Editing an antibody Fv against a phage tail assembly protein

The target, a phage tail assembly protein or one domain of it: MSEKKQNKAMQVATSEAVDERVYTLSRPFSFEGKEYTELVLDFDSLSGGDLLSCESQLKTVTDANEFIPMKEISKPYLALVVARAAKVPVELIQNLPAKDFSKVTLRAQNFLLT

The starting Fv, with VH and VL each numbered sequentially: VH: EVQLVESGGGLIQPGGSLRLSCAASGLTLRGNMLSWVRQAPGKGLEWVSVIIKGDRTFYADSVKGRFTISRDNSKNTLYLQMNSLRAEDTAVYYCARMNQPFDSWGQGTLVTVSS VL: DIQMTQSPSSLSASVGDRVTITCQASQDVEYGLNWYQQKPGKAPKLLIYDADDLQTGVPSRFSGSGSGTDFTFTISSLQPEDIATYYCQQFLGFPYTFGQGTRLEIK

This is the structural model for those sequences.
Amino acid sequence: MSEKKQNKAMQVATSEAVDERVYTLSRPFSFEGKEYTELVLDFDSLSGGDLLSCESQLKTVTDANEFIPMKEISKPYLALVVARAAKVPVELIQNLPAKDFSKVTLRAQNFLLT
Amino acid sequence: EVQLVESGGGLIQPGGSLRLSCAASGLTLRGNMLSWVRQAPGKGLEWVSVIIKGDRTFYADSVKGRFTISRDNSKNTLYLQMNSLRAEDTAVYYCARMNQPFDSWGQGTLVTVSS
Amino acid sequence: DIQMTQSPSSLSASVGDRVTITCQASQDVEYGLNWYQQKPGKAPKLLIYDADDLQTGVPSRFSGSGSGTDFTFTISSLQPEDIATYYCQQFLGFPYTFGQGTRLEIK
């Protein structure tokens, strides 16, 4: 297949399948009586105040003995940022299957490192 | 279209210094995590250094204290200052945005450290 | 530092074959693993990110699987243009590290 044909097919697939804010869960997930199939991760809507709020909340969801030298890779902090971006309780994020939890927190990590 | 173009490679004696440049277009360096990755002839890839948000920097142990990554946002250019060069620093040096799914690499610039 | 070990170091296969490359991390990296392709004389190119997500524009014959410490990269039907060296790379934390690479050749 020529490069042009491959690029054209790629563009059609990406325009139909990809919304960079949407994370599709590995399977339907129930939380507090609601079923979720995706999360809308709107990191770009977060303010500095949102991130400071996540820092304040970190003290309430982490072990008091935990030292966090780099919050941008700290799973507890990343979970709070994800929850804020998706407009869900952090408890929903904490209860995701391990695969989904890892992937959504990695997206938050990318946001914070850029 | 994102383009990263390295320059500044060449032949240098052990103990010498070189500064590599990576000129970027199609992206603004200020808002991106940027790395140097090197590849010795016939060998695999080795991550060297990164500059992230707030100009915080991290280095592989093999280059700490000898190499300094920096950027000039007004010129949209990434730099790698390499001091106290050794023969084992001989490699093609790539400038890269390794921020999946965002992935952009330059063509590389060859640094040869030889007597 | 997290060490990444690939197997095999090299392999030869025929066009149409299923090719499998494995990568083992020295400690748990979750899904924080990428697969790169590097053709001779060219810069590396990201194929698979986050262990099993296909990069935009990459043919569907490429796939990844695994988590934690054990990962697999698969080409379902090898094509002539797939001649390259393949690298796994962890990004759970700095320093980022690559596997030593797997050189793939056509018989």

All structures and effects on binding described here were computed, and none was tested by experiment.

Step 1. With tryptophan in place of VL Tyr31, the binder was predicted to hold the target more tightly than the starting design did. The CDR-L1 tyrosine had rested on target Lys99, Ser102 and Lys103. Tryptophan kept these contacts and reached Ala98, so its larger ring probably covered this helical surface more fully. The variant became the running best.

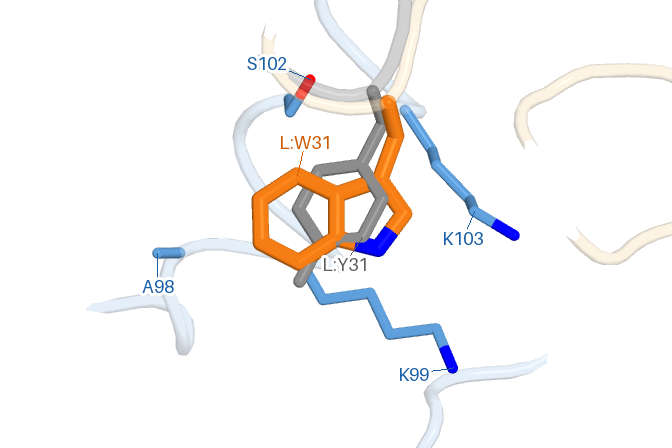
Tryptophan in place of VL Tyr31 beside target Ala98, Lys99, Ser102 and Lys103, with the old side chain gray, the new one orange and the target's residues blue. These views use one predicted model apiece and draw its polar contacts as dashes; the discussion ignores those that don't recur across predictions.

Step 2. Tyrosine in place of VL Asp50 left predicted binding about the same. In CDR-L2, the aspartate had formed a salt bridge with target Arg107 and a backbone hydrogen bond to Lys103. Tyrosine instead lay against both and against Leu106, while VH Asn99 lost its packing on target Asn110. The new packing apparently only offset the losses, and aspartate stayed.

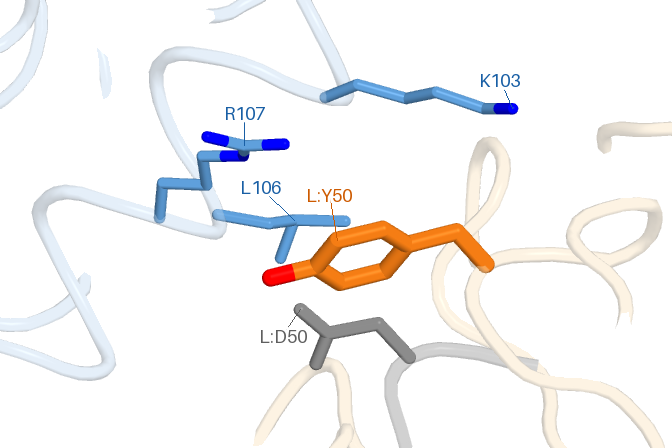
Tyrosine in place of VL Asp50, with target Lys103, Leu106 and Arg107.

Step 3. For tryptophan in place of VL Asp52, the computed verdict was a severely impaired binder. The aspartate had paired with target Lys99 and Lys103, and the variant could not be placed reliably on the target. Exchanging a small acid for a bulky neutral ring plausibly disrupted this charge pairing. The edit was dropped.

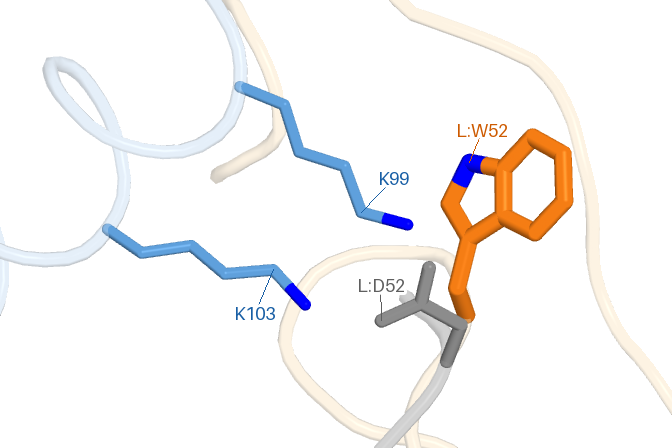
Tryptophan in place of VL Asp52, with target Lys99 and Lys103.

Step 4. With alanine in place of VH Lys53 and isoleucine in place of VH Arg56, both in CDR-H2, the binder was expected to hold on about as tightly as the running best. Alanine preserved the backbone hydrogen bond to target Leu113 and the contact with Thr114. Isoleucine gave up the salt bridge to target Glu72, and VH Phe58 left target Met70, suggesting that these contacts were dispensable. Neither edit was kept.

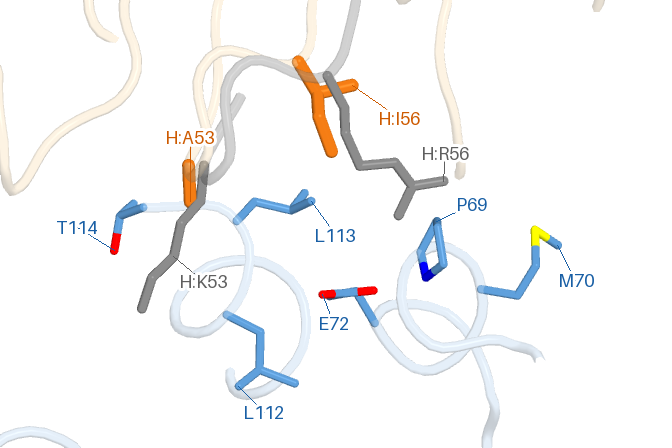
Alanine and isoleucine in place of VH Lys53 and Arg56, with target Met70, Glu72, Leu113 and Thr114.

Step 5. Phenylalanine in place of VL Tyr96 reduced predicted binding. The CDR-L3 tyrosine had only grazed target Leu113, and phenylalanine made no lasting contact. Elsewhere, VH Asn99 let go of target Asn110, and VL Asp50 lost its bridge to target Arg107. The hydroxyl may have supported neighboring loops, although the contacts did not establish this. Tyrosine was retained.

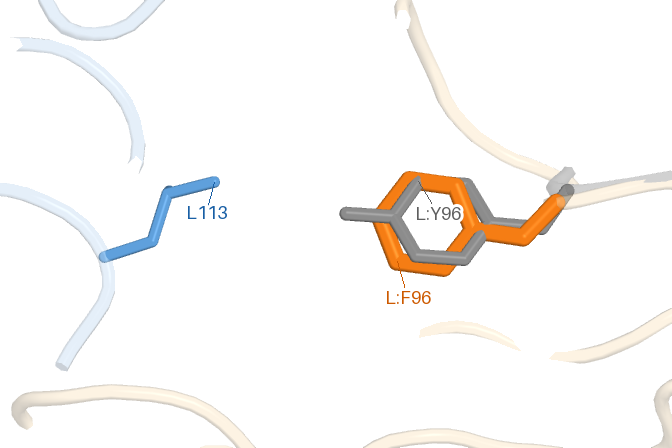
Phenylalanine in place of VL Tyr96, with target Leu113.

Step 6. Methionine in place of VH Gln100, together with glutamate in place of VL Phe94, gave an equivalent binder in the model. Methionine kept the CDR-H3 backbone hydrogen bond to target Asn110 and added packing on Leu106, Arg107 and Asn110. Glutamate lost the ring's hydrophobic contacts with target Met70 and Leu113. A gain may have cancelled a loss, but the edits were not tested apart, and neither was adopted.

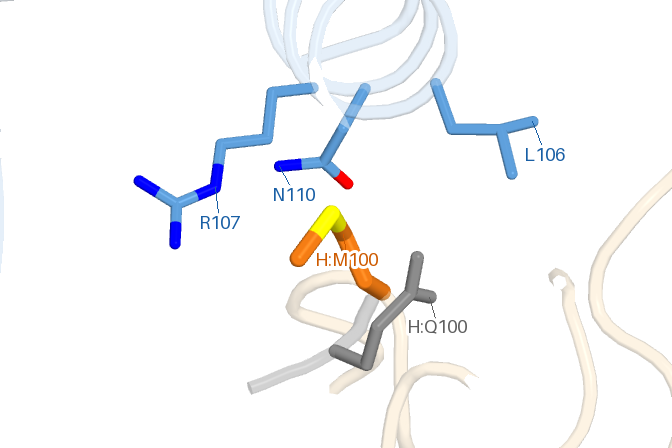
Methionine in place of VH Gln100, with target Leu106, Arg107 and Asn110.

Step 7. Histidine in place of VL Phe91 was predicted to tighten the binder's hold. Like phenylalanine, it packed on target Leu106, and its backbone gained a hydrogen bond to Gln109. The smaller, polar ring may have let CDR-L3 settle more favorably. The gain came although VH Asn99 lost its hydrogen bond to target Asn110 and VL Asp50 its bridge to target Arg107, so those losses alone were unlikely to explain step 5. Histidine joined the running best.

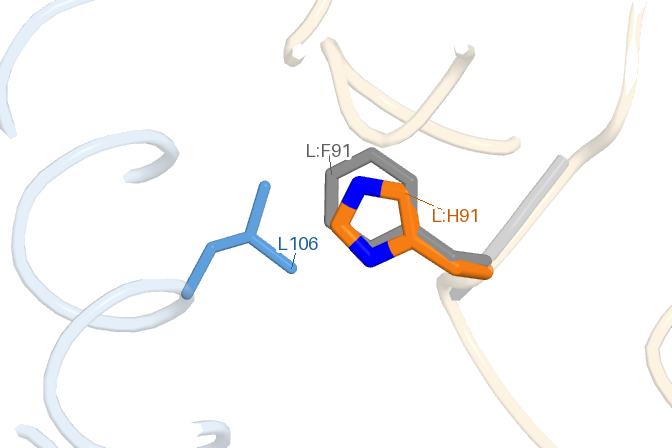
Histidine in place of VL Phe91, with target Leu106.

Step 8. With glutamate in place of VL Gly93, modeled binding was maintained. Neither residue engaged the target consistently, so the added charge presumably found no partner. Glycine stayed.

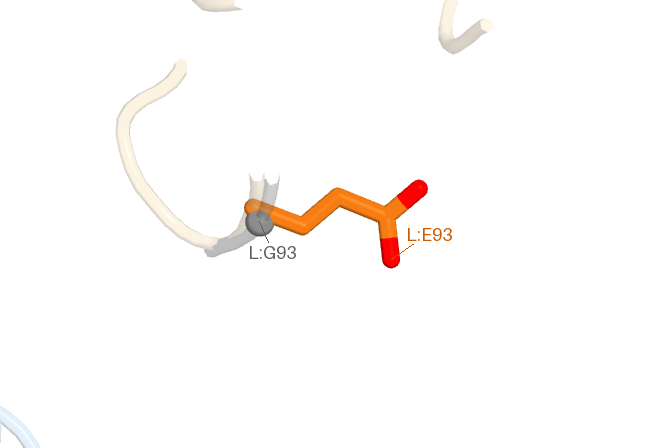
Glutamate in place of VL Gly93, with no target residue near enough to draw.

Step 9. The computed verdict on glutamate in place of VH Lys53 was an equivalent binder. The backbone hydrogen bond to target Leu113 and the packing on Thr114 both survived the charge reversal, suggesting that this position worked mainly through its main chain. Lysine was kept.

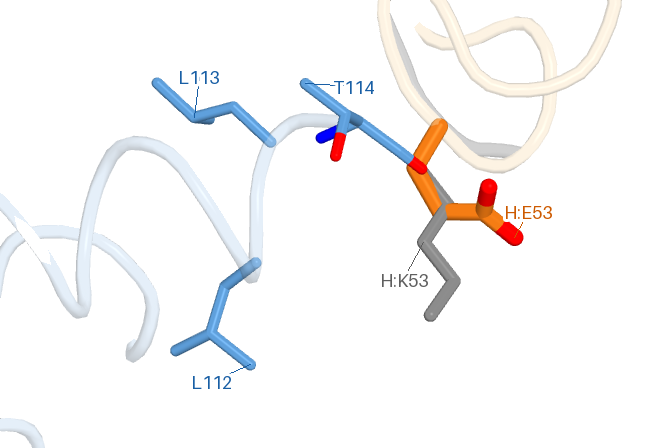
Glutamate in place of VH Lys53, with target Leu112, Leu113 and Thr114.

Step 10. With tyrosine in place of VH Gly31, the binder was expected to hold on more loosely than the running best. Both residues merely brushed target Thr114, so the contacts did not explain the decline. CDR-H1 may have needed glycine's small size or flexibility, and the edit was discarded.

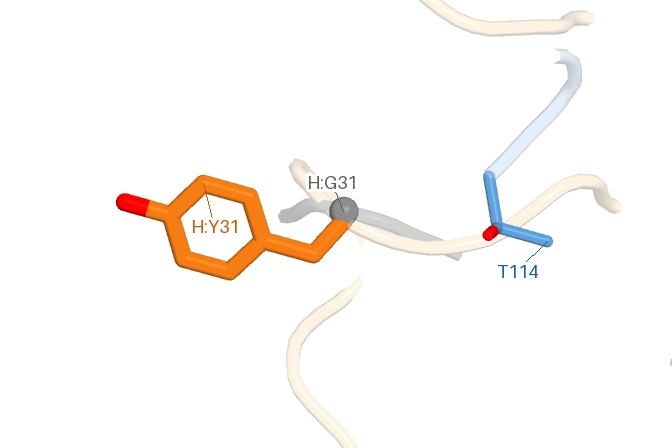
Tyrosine in place of VH Gly31, with target Thr114.

Step 11. Arginine in place of VH Leu29 and alanine in place of VL Gly32 together enhanced predicted binding. Where leucine had made no stable contact, arginine formed a salt bridge with target Asp44. Alanine's methyl group turned a marginal contact with target Leu106 into packing. VH Met33 and Asn99 also met target Thr114, while VH Gln100 lost its hydrogen bond to target Asn110. The credit could not be divided, and both edits entered the running best.

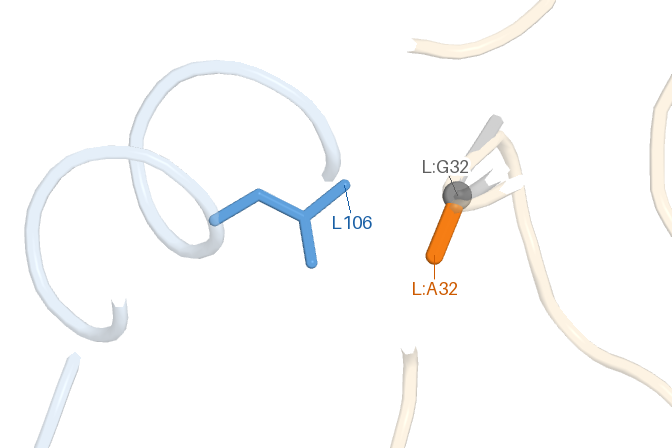
Alanine in place of VL Gly32, with target Leu106.

Step 12. Phenylalanine in place of VL Glu30 was scored by the model as a greatly impaired binder. Glutamate had formed a salt bridge with target Lys75 and a hydrogen bond to Ser102. The ring could supply neither and scarcely reached these residues, which probably accounted for the loss. Glutamate remained.

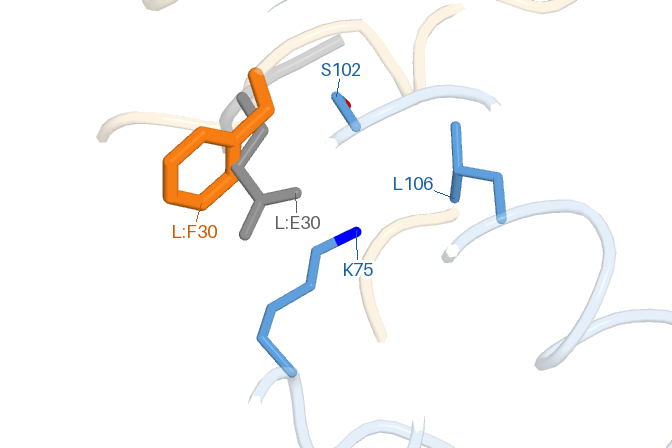
Phenylalanine in place of VL Glu30, with target Lys75, Ser102 and Leu106.

Step 13. With phenylalanine in place of VH Arg30 and arginine in place of VL Leu92, the predicted hold was far looser. VH position 30 lost its salt bridge to target Asp44, hydrogen bond to Asn110 and packing on Thr114. VL Leu92 had lightly touched target Ile73, Leu106 and Gln109; arginine bonded to the Ile73 backbone but brought positive charge against Lys75. Either the lost contacts or the likely repulsion could have contributed, and both edits were rejected.

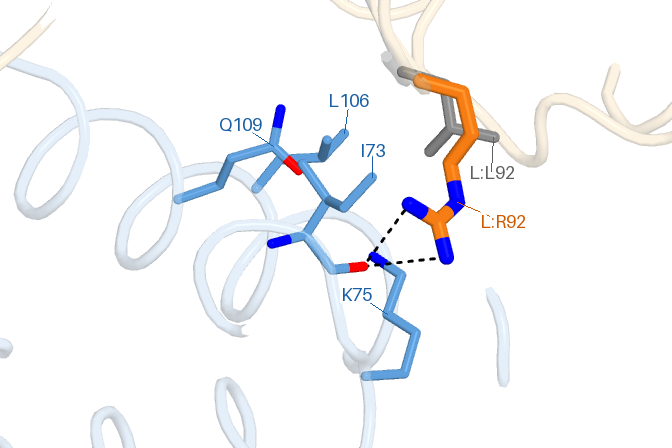
Arginine in place of VL Leu92, with target Ile73, Lys75, Leu106 and Gln109.

Step 14. With alanine in place of VL Gln55, computed binding was essentially unchanged. Neither side chain held a contact with the target, and the departure of VH Asn99 from target Thr114 seemed to cost little. Glutamine stayed.

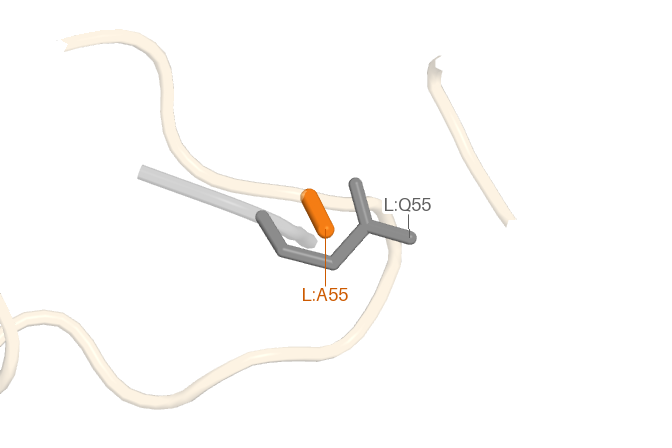
Alanine in place of VL Gln55, with no target residue within drawing range.

Step 15. For asparagine in place of VH Arg30, the predicted verdict was an equivalent binder. Arginine's bonds to target Asp44 and Asn110 disappeared, leaving a faint contact with Thr114, while VH Gln100 regained its backbone bond to target Asn110. Arginine thus seemed replaceable, which pointed suspicion in step 13 toward VL Arg92 without clearing the phenylalanine. The edit was not carried forward.

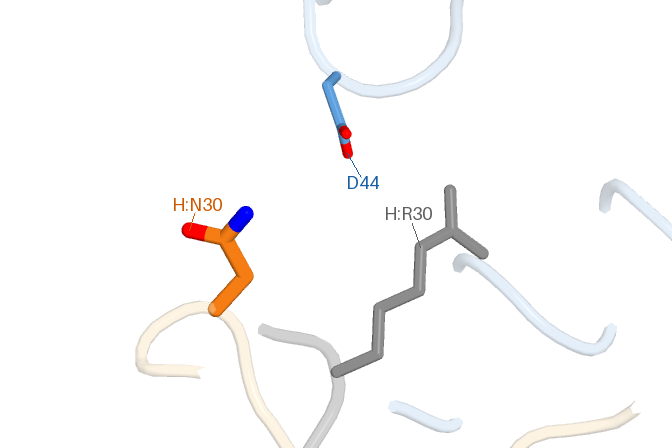
Asparagine in place of VH Arg30 near target Asp44, with the old binder laid onto the new pose.

Step 16. With glutamine in place of VL Trp31, the binder was predicted to hold on much more loosely than the running best. Glutamine kept the backbone hydrogen bond and packing at target Ser102 but no longer covered Ala98, Lys99 or Lys103. As in step 1, broad aromatic coverage appeared to matter, and tryptophan was retained.

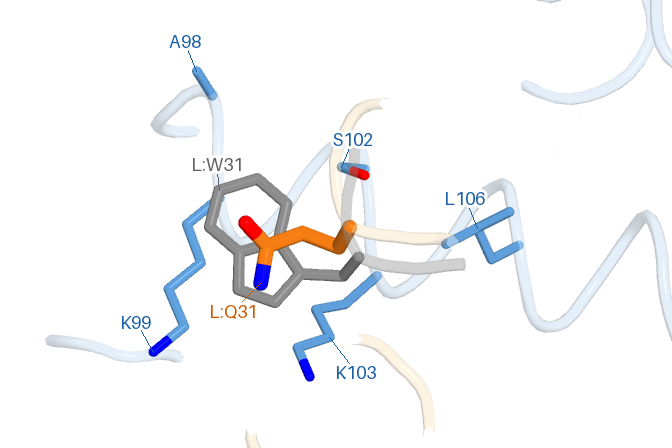
Glutamine in place of VL Trp31, with target Ala98, Lys99, Ser102 and Lys103.

Step 17. Asparagine in place of VH Arg29 maintained modeled binding, although the salt bridge with target Asp44 dwindled to a glancing contact. Neighboring VH Arg30 may have sufficed as a partner for that acid. This hinted that VL Ala32 mattered in step 11, though leucine was never restored to check. Arginine stayed.

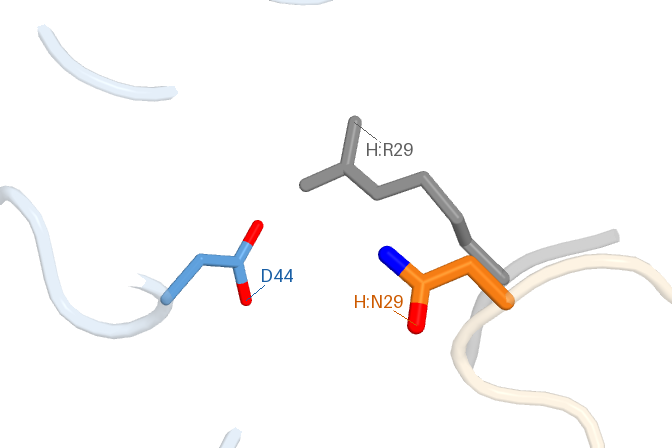
Asparagine in place of VH Arg29, with target Asp44.

Step 18. Arginine in place of VH Lys53 drew a computed verdict of equivalent binding. It kept the backbone bond to target Leu113 and the contact with Thr114, and traded packing on Leu113 for a hydrogen bond to the Phe111 backbone. As with alanine and glutamate, the side chain seemed to matter little, and lysine remained.

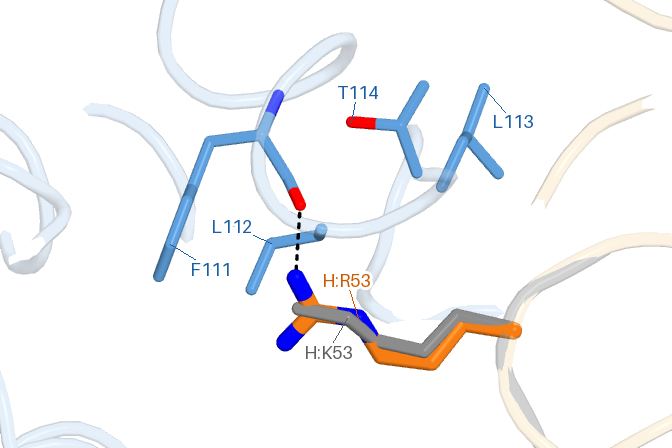
Arginine in place of VH Lys53, with target Phe111, Leu113 and Thr114.

The best design overall came from step 11 and carried VH Arg29 with VL Trp31, Ala32 and His91. It was predicted to bind far better than the start, with a confidently modeled interface, although the bond from VL His91 to target Gln109 was no longer seen.

Its sequence: VH: EVQLVESGGGLIQPGGSLRLSCAASGLTRRGNMLSWVRQAPGKGLEWVSVIIKGDRTFYADSVKGRFTISRDNSKNTLYLQMNSLRAEDTAVYYCARMNQPFDSWGQGTLVTVSS VL: DIQMTQSPSSLSASVGDRVTITCQASQDVEWALNWYQQKPGKAPKLLIYDADDLQTGVPSRFSGSGSGTDFTFTISSLQPEDIATYYCQQHLGFPYTFGQGTRLEIK

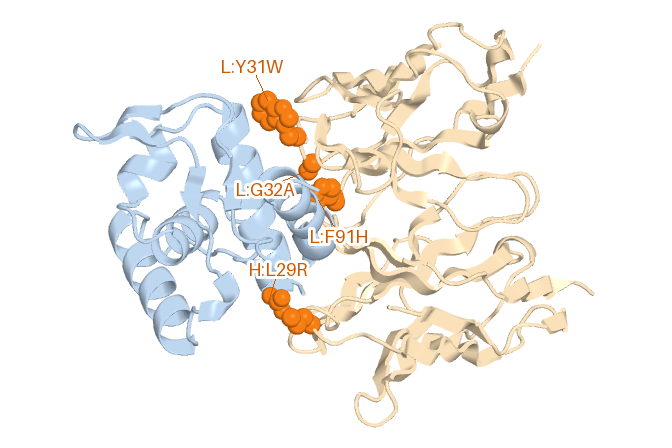
The final complex, with the target pale blue, the binder pale orange and side chains that differ from the start as orange spheres.

The predictions favored a binder that met the target's lysines with acids and a broad ring: VL Glu30 at Lys75 and Ser102, VL Asp52 at Lys99 and Lys103, and VL Trp31 across the helix from Ala98 to Lys103. Target Leu106 was best served by VL His91 and, less certainly, the small methyl of VL Ala32. VH held the target's C-terminal end through packing and the backbone of position 53, which tolerated varied side chains, and either VH arginine at target Asp44 could be exchanged singly for asparagine. The predictions argued against aromatic rings replacing the acids at VL 30 and 52, glutamine at VL 31, tyrosine at VH 31, removal of the VL Tyr96 hydroxyl and, tentatively, positive charge beside target Lys75.